# A helical minibinder against a hydrogenase maturation protease

The starting design is a 64-residue minibinder that lies with its first and third helices against a hydrogenase maturation protease from Verrucomicrobiota. All structures and binding effects described here come from computation, not measurement, and may be mistaken.

Target sequence: MERGLQSASPGRLPEAMSHREPGMEESRCGRKPSFLVIGYGNTLRRDDGVGPRVAEAVAALNLPGVATLTCQQLSPEHADPIARAERVVFVDAAVDAPREVQLRPLVPGETTQLMAHAADPRTMLALAREVFGHAPAAWWLTIPAAELGFGEELSPAAQRGLSEAVAQIQALRG

Starting binder: MDDEEFYRKIIKIVDFLIEFFREEGIPGSEIKRVADKYKKRYRGNPREFVKAVVEELRKLVKER

Backbone model:
Amino acid sequence: MERGLQSASPGRLPEAMSHREPGMEESRCGRKPSFLVIGYGNTLRRDDGVGPRVAEAVAALNLPGVATLTCQQLSPEHADPIARAERVVFVDAAVDAPREVQLRPLVPGETTQLMAHAADPRTMLALAREVFGHAPAAWWLTIPAAELGFGEELSPAAQRGLSEAVAQIQALRG
Amino acid sequence: MDDEEFYRKIIKIVDFLIEFFREEGIPGSEIKRVADKYKKRYRGNPREFVKAVVEELRKLVKER
Repeated sequence: MERGLQSASPGRLPEAMSHREPGMEESRCGRKPSFLVIGYGNTLRRDDGVGPRVAEAVAALNLPGVATLTCQQLSPEHADPIARAERVVFVDAAVDAPREVQLRPLVPGETTQLMAHAADPRTMLALAREVFGHAPAAWWLTIPAAELGFGEELSPAAQRGLSEAVAQIQALRG
Repeated sequence: MDDEEFYRKIIKIVDFLIEFFREEGIPGSEIKRVADKYKKRYRGNPREFVKAVVEELRKLVKER
């Protein structure tokens, strides 16, 4: 299996996009990115993929100063881009209650030593702070997951949550 | 960054990695072994150190 060999160099996606300029913005640019949206979840498990789908929808808006990342689960190397941002929103599916989209502020560090979960955004913030010297203002946006079977299709509820989440991210950005 | 500051960051990184990989079944001694492998190579560069160690630990998880 040669998956790692296949796309590492030719894709150069971050370098091809992020190394040019933050766009044709003429304001006080030089700060990058001011706002990072990270959507995580398994896109092959129906509504568990809603986080990545929100990040993709935000990326399609081409908002100035906004960067997006998608992944299946949060991982220690994500602490680097987190530490470079001024603000970060983590977008995730919620499988228990409540039944509505929720946007909550997060703080780093408090639960890092006690946590058993490698994928917790508070752990990423703690790593960003402790190793890279900066933890941005952070929020956790959760979207109710109604269906978790195999497949890529979002339920109607998750689709409505996606639309609401994008609107809340735009409102938070200002 | 001086060596003492880098070493302190390595200790913190290893502590976080132990928590990140605990449910994957990688023992802390193995995480320390991988960290020791890369600490001289990435002296003064914690960002690249984290990337290299995580990549190797992911391979170990995948191959189990």

On binder helix 1, I13, F16, L17 and F20 cover a largely nonpolar stretch of the target that includes P76, A118, T123, M124, A126, L127 and V131. Binder K9 hydrogen-bonds to the backbone of target V131, and K12 forms a salt bridge with target E130.

On helix 3, P46 meets target V131, while V50 and V54 rest against target P76. Binder R47 and K51 pair with target D80, and R58 with target E77. Every mutation below is in the binder.

## 1. K59E

K59, on helix 3, has no lasting contact with the target. Reversing its charge leaves predicted affinity essentially unchanged, and the starting design is retained. The glutamate finds no partner either, which probably explains the indifference.

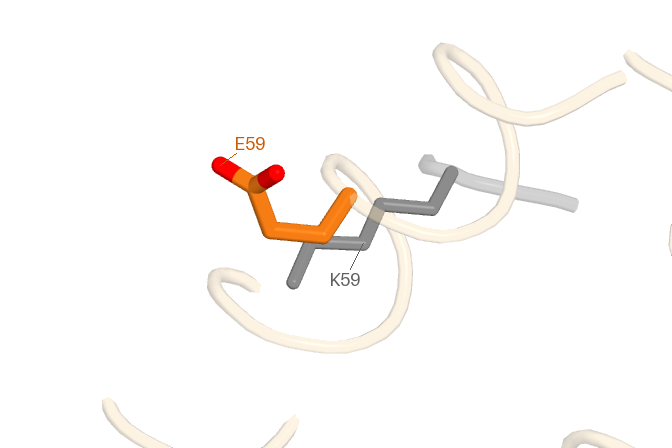
Binder mutation K59E, with no target residue near enough to draw; close-ups show the old side chain in gray, the new one in orange and target residues in blue. Here and below, any dashes link polar atoms that lie close in one sampled model; the discussion ignores those that don't recur across predictions.

## 2. I13T and F16E

Both positions are on helix 1, where I13 touches target V131 and F16 lies against target A126 and L127. Predicted affinity falls sharply, and the pair is dropped. The variant cannot be placed reliably on the target. Polar and charged groups are probably poor replacements on this hydrophobic surface, though the two effects cannot be separated.

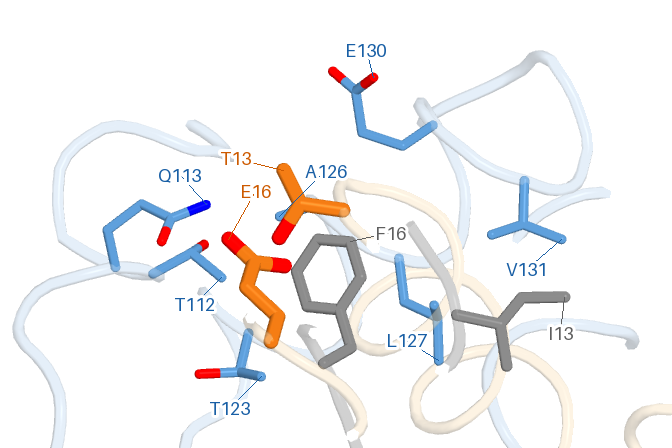
I13T and F16E, laid onto the earlier design's pose, near target A126, L127 and V131.

## 3. K9E

K9, on helix 1, donates a hydrogen bond to the backbone of target V131. With glutamate here, predicted affinity falls and the binding mode becomes uncertain, so lysine stays. A carboxylate cannot donate that bond, and it may also be repelled by nearby target E130.

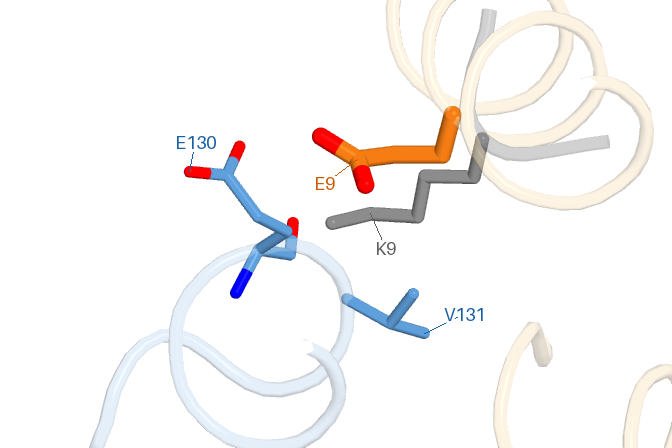
K9E beside target E130 and V131.

## 4. F16Y

This mutation adds a hydroxyl to the ring that rests on target A126 and L127. Predicted affinity rises, making this the best design so far.

Y16 keeps the contact with L127, now meets target P76, A118, T123 and M124, and hydrogen-bonds to the backbone of A118. Tyrosine seems to suit the site because it covers nonpolar surface while satisfying a backbone group in a loop. Other contacts adjust: binder E19 reaches target A118 and V54 reaches target E77, while V50 leaves target P76 and K9 loses its bond to target V131.

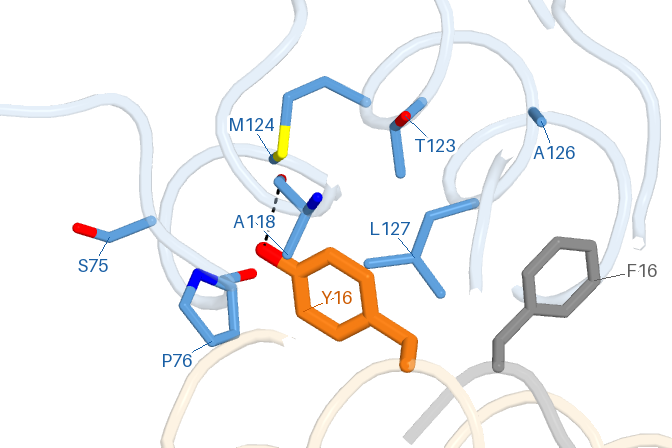
F16Y among target P76, A118, T123, M124 and L127.

## 5. K9P

In the best design so far, K9 leans on target V131 and hydrogen-bonds to the backbone of target E130. Proline brings a steep fall in predicted affinity and is rejected. No dependable pose emerges. Like glutamate, proline cannot donate the bond, and it probably distorts helix 1 as well.

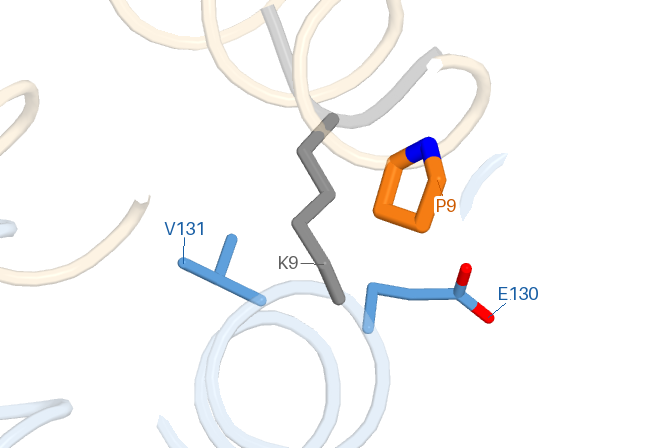
K9P next to target E130 and V131.

## 6. E19W

E19, on helix 1, lies against target M115 and A118. When it becomes tryptophan, predicted affinity falls a long way, so glutamate is kept.

W19 touches target A116 instead. Binder Y16 loses both its packing and its hydrogen bond with target A118, and K12 loses its salt bridge to target E130. The bulky ring appears to disturb the seating of helix 1, costing more than it adds.

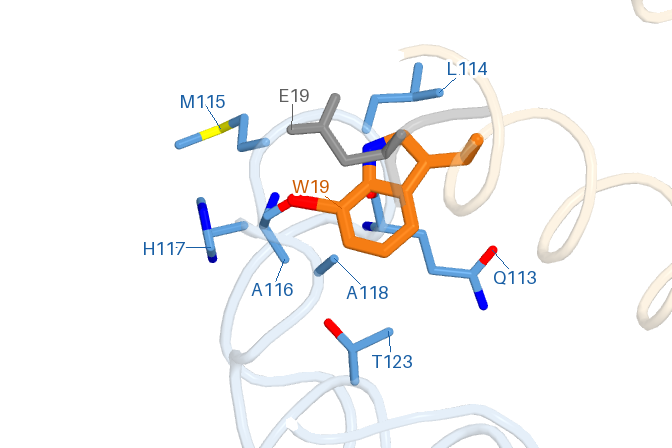
E19W near target M115, A116 and A118.

## 7. F20S and K59I

F20, on helix 1, spreads across target Q73, S75, P76 and A118, whereas K59 has no steady partner. Predicted affinity falls heavily, and neither mutation is carried forward. The modelled complex is too uncertain to read. Loss of the large ring is the likelier cause, since position 59 tolerated glutamate, but isoleucine there is not tested alone.

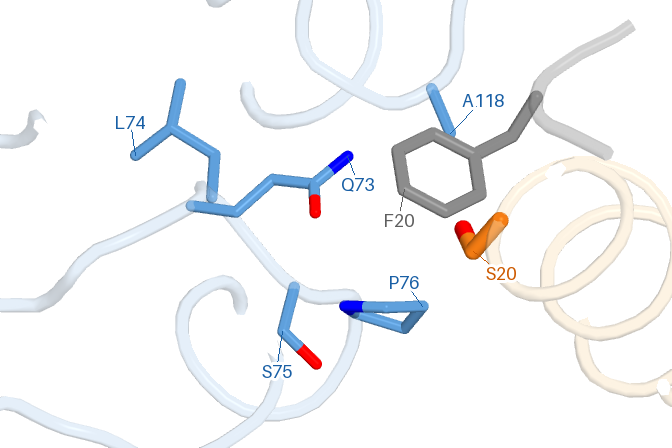
F20S facing target Q73, S75, P76 and A118.

## 8. K12Y

K12, on helix 1, lies along target E130 and forms a salt bridge with it. Tyrosine produces a large rise in predicted affinity, and the variant becomes the best design so far.

Y12 still touches E130 but also covers target M115, L127 and V131. Burying this hydrophobic patch under a broad ring is probably worth more than an ion pair that must compete with water.

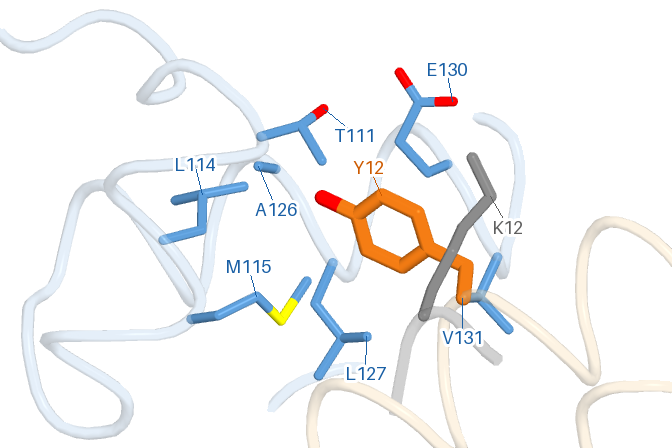
K12Y against target M115, L127, E130 and V131.

## 9. K9E, Y16W, E23L and V54A

K9 bonds to the backbone of target E130, and Y16 to that of target A118 while nestling among target P76, T123 and L127. E23 has no regular contact, and V54 touches target P76 and E77. With all four changed, predicted affinity falls drastically, and the set is discarded.

The variant has no well-defined placement. K9E was already unfavorable alone, tryptophan lacks the tyrosine hydroxyl, and alanine offers less surface than valine, so several losses may add up.

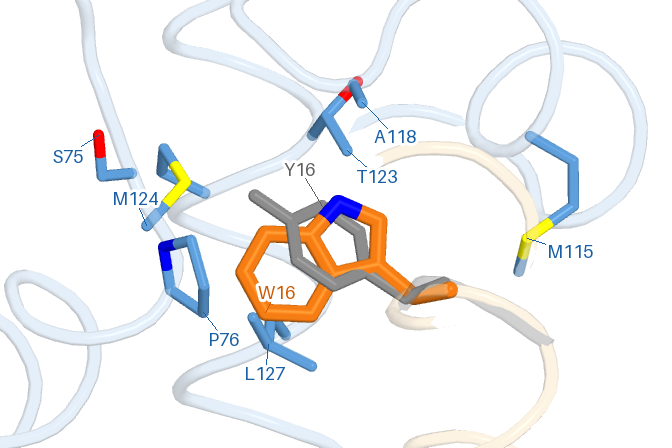
Y16W, laid onto the earlier design's pose, near target P76, A118, T123 and L127.

## 10. K51A

K51, on helix 3, paired with target D80 at the start but has no persistent contact in the best design so far. Predicted affinity holds about level with alanine, and the mutation is not adopted. A51 makes no steady contact either, suggesting that the lysine contributes little by this stage.

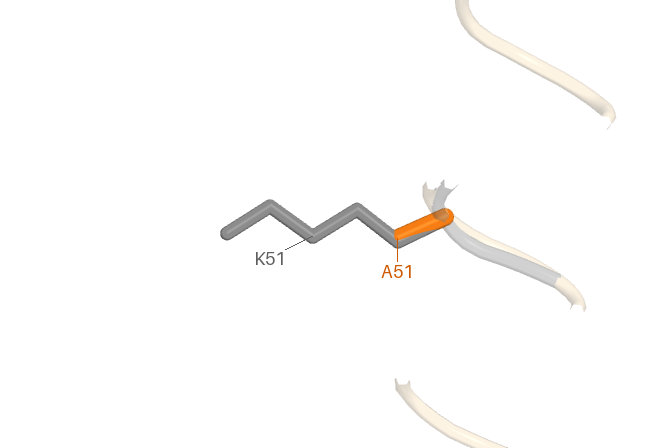
K51A, with the old binder laid onto the new pose and no target residue close enough to draw.

## 11. I13M and V54I

I13 now rests on target L127, and V54 on target P76 and E77. Together the mutations make predicted affinity rise, and both enter the best design so far.

M13 spans target L127 and V131, while I54 keeps the partners valine had. A longer, flexible side chain and an extra carbon may each fill the interface more snugly, but neither can be credited separately.

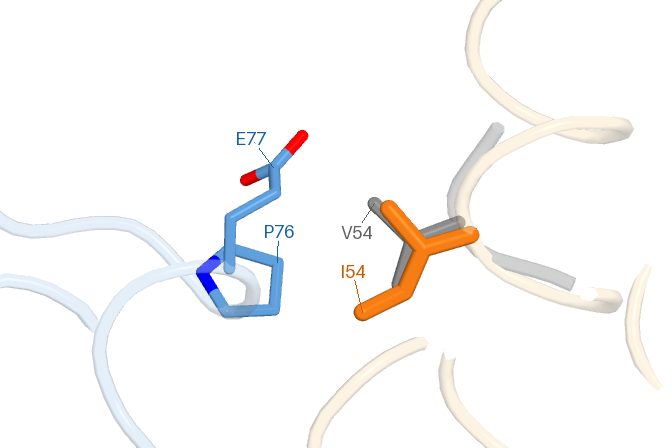
V54I against target P76 and E77.

## 12. Y16W and P46K

Y16 is surrounded by target P76, M115, A118, T123 and L127 and retains its backbone hydrogen bond. P46, on helix 3, only grazes target V131 and F132. Predicted affinity falls markedly, and both mutations are set aside.

No trustworthy pose is found. Tryptophan may be too large for the tyrosine site, and lysine brings a charge toward hydrophobic residues. Both variants containing W16 fare poorly, but each also carries other changes.

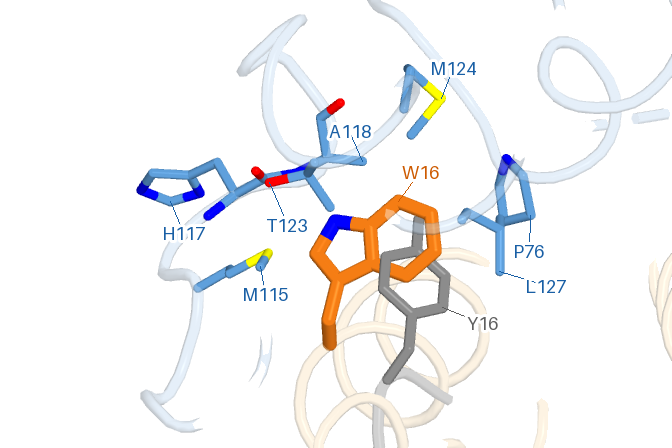
Y16W among target P76, M115, A118, T123 and L127.

## 13. Y12K

Y12 covers target T111, M115, L127, E130 and V131, and this variant restores the original lysine. Predicted affinity falls, so tyrosine remains. K12 merely brushes L127, E130 and V131, and binder E19 loses contact with target M115. The reversal supports the idea that broad coverage matters more here than positive charge.

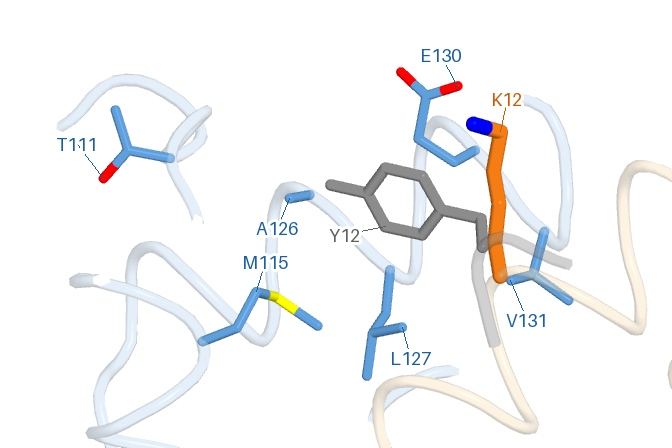
Y12K beside target M115, L127, E130 and V131.

## 14. I54G

I54 holds helix 3 against target P76 and E77. Without its side chain, predicted affinity falls severely, and isoleucine is retained. G54 makes no sustained contact with the target. Glycine probably leaves a gap over P76 and may also loosen the helix.

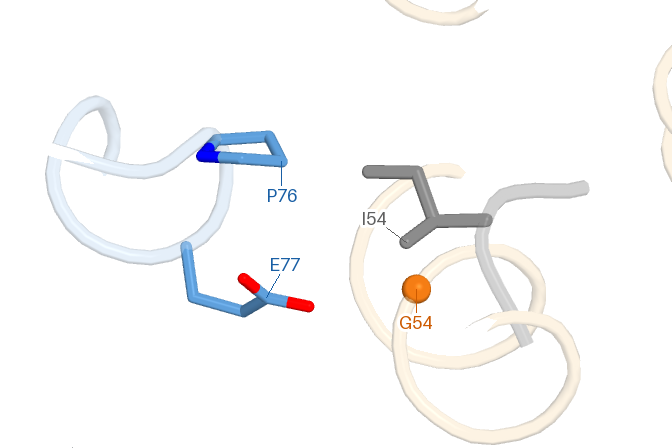
I54G opposite target P76 and E77.

## 15. K9R, D15N, S29A and P46I

K9 touches target V131 and bonds to the backbone of target E130, while P46 skims target V131 and F132. Neither D15 on helix 1 nor S29 on helix 2 has a steady partner. Predicted affinity rises, and all four mutations pass into the best design so far.

R9 lies against target V131 and hydrogen-bonds to its backbone, preserving the donor role that glutamate and proline cannot fill. I46 also settles against V131. N15 lightly touches target M115, and A29 stays clear. Better enclosure of V131 is a plausible explanation, although no single mutation is isolated.

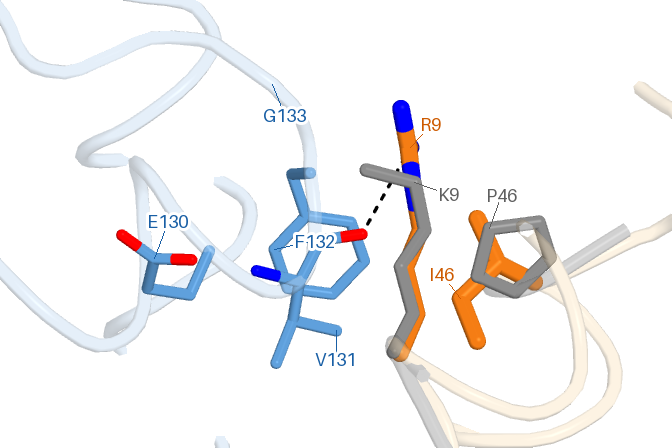
K9R and P46I near target E130, V131, F132 and G133.

## 16. N15M

N15 has only a glancing contact with target M115. Predicted affinity stays about the same with methionine, so asparagine is kept. M15 does lie more fully against M115, but the added contact brings no evident benefit, and the contacts alone do not explain why.

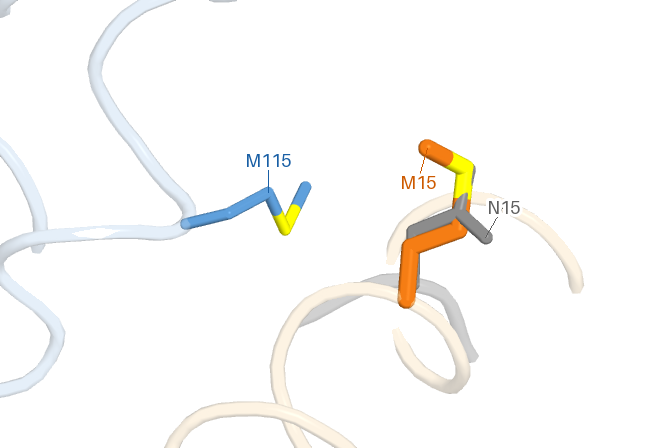
N15M beside target M115.

## The final design

The best design overall is variant 15, whose predicted affinity is far above that of the start and whose interface is modelled with confidence. It carries K9R, K12Y, I13M, D15N, F16Y, S29A, P46I and V54I.

Final binder: MDDEEFYRRIIYMVNYLIEFFREEGIPGAEIKRVADKYKKRYRGNIREFVKAVIEELRKLVKER

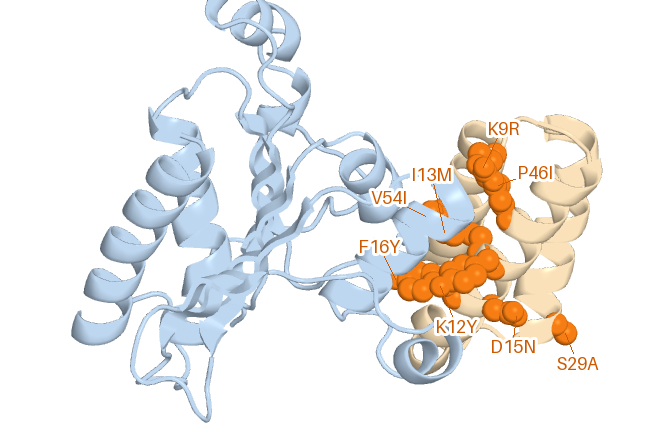
The whole final complex, with the target in pale blue, the binder in pale orange and side chains that differ from the start as orange spheres.

## What this target wants from a binder

The predictions favor an aromatic face on binder helix 1. Tyrosine at 12 covers target M115, L127 and V131, and tyrosine at 16 combines packing with a hydrogen bond to the backbone of target A118. These are the two gains traced to single mutations. Binder F20 and L17 cover target P76, and M13 bridges target L127 and V131.

On helix 3, the predictions favor a substantial aliphatic side chain at 54, over target P76. Isoleucine there and at 46 belongs to improved variants, though always alongside other changes. Around the edge, position 9 appears to need a long, positively charged hydrogen-bond donor. Binder R8, R47 and R58 form modelled salt bridges with target E130, D80 and E77, respectively, but their contributions are untested.

The predictions argue against glutamate or proline at 9, tryptophan at 19 and glycine at 54. With less certainty, they also disfavor small polar or acidic residues at 13, 16 and 20, and tryptophan at 16. The single mutations tried at 15, 51 and 59 make little difference to predicted affinity.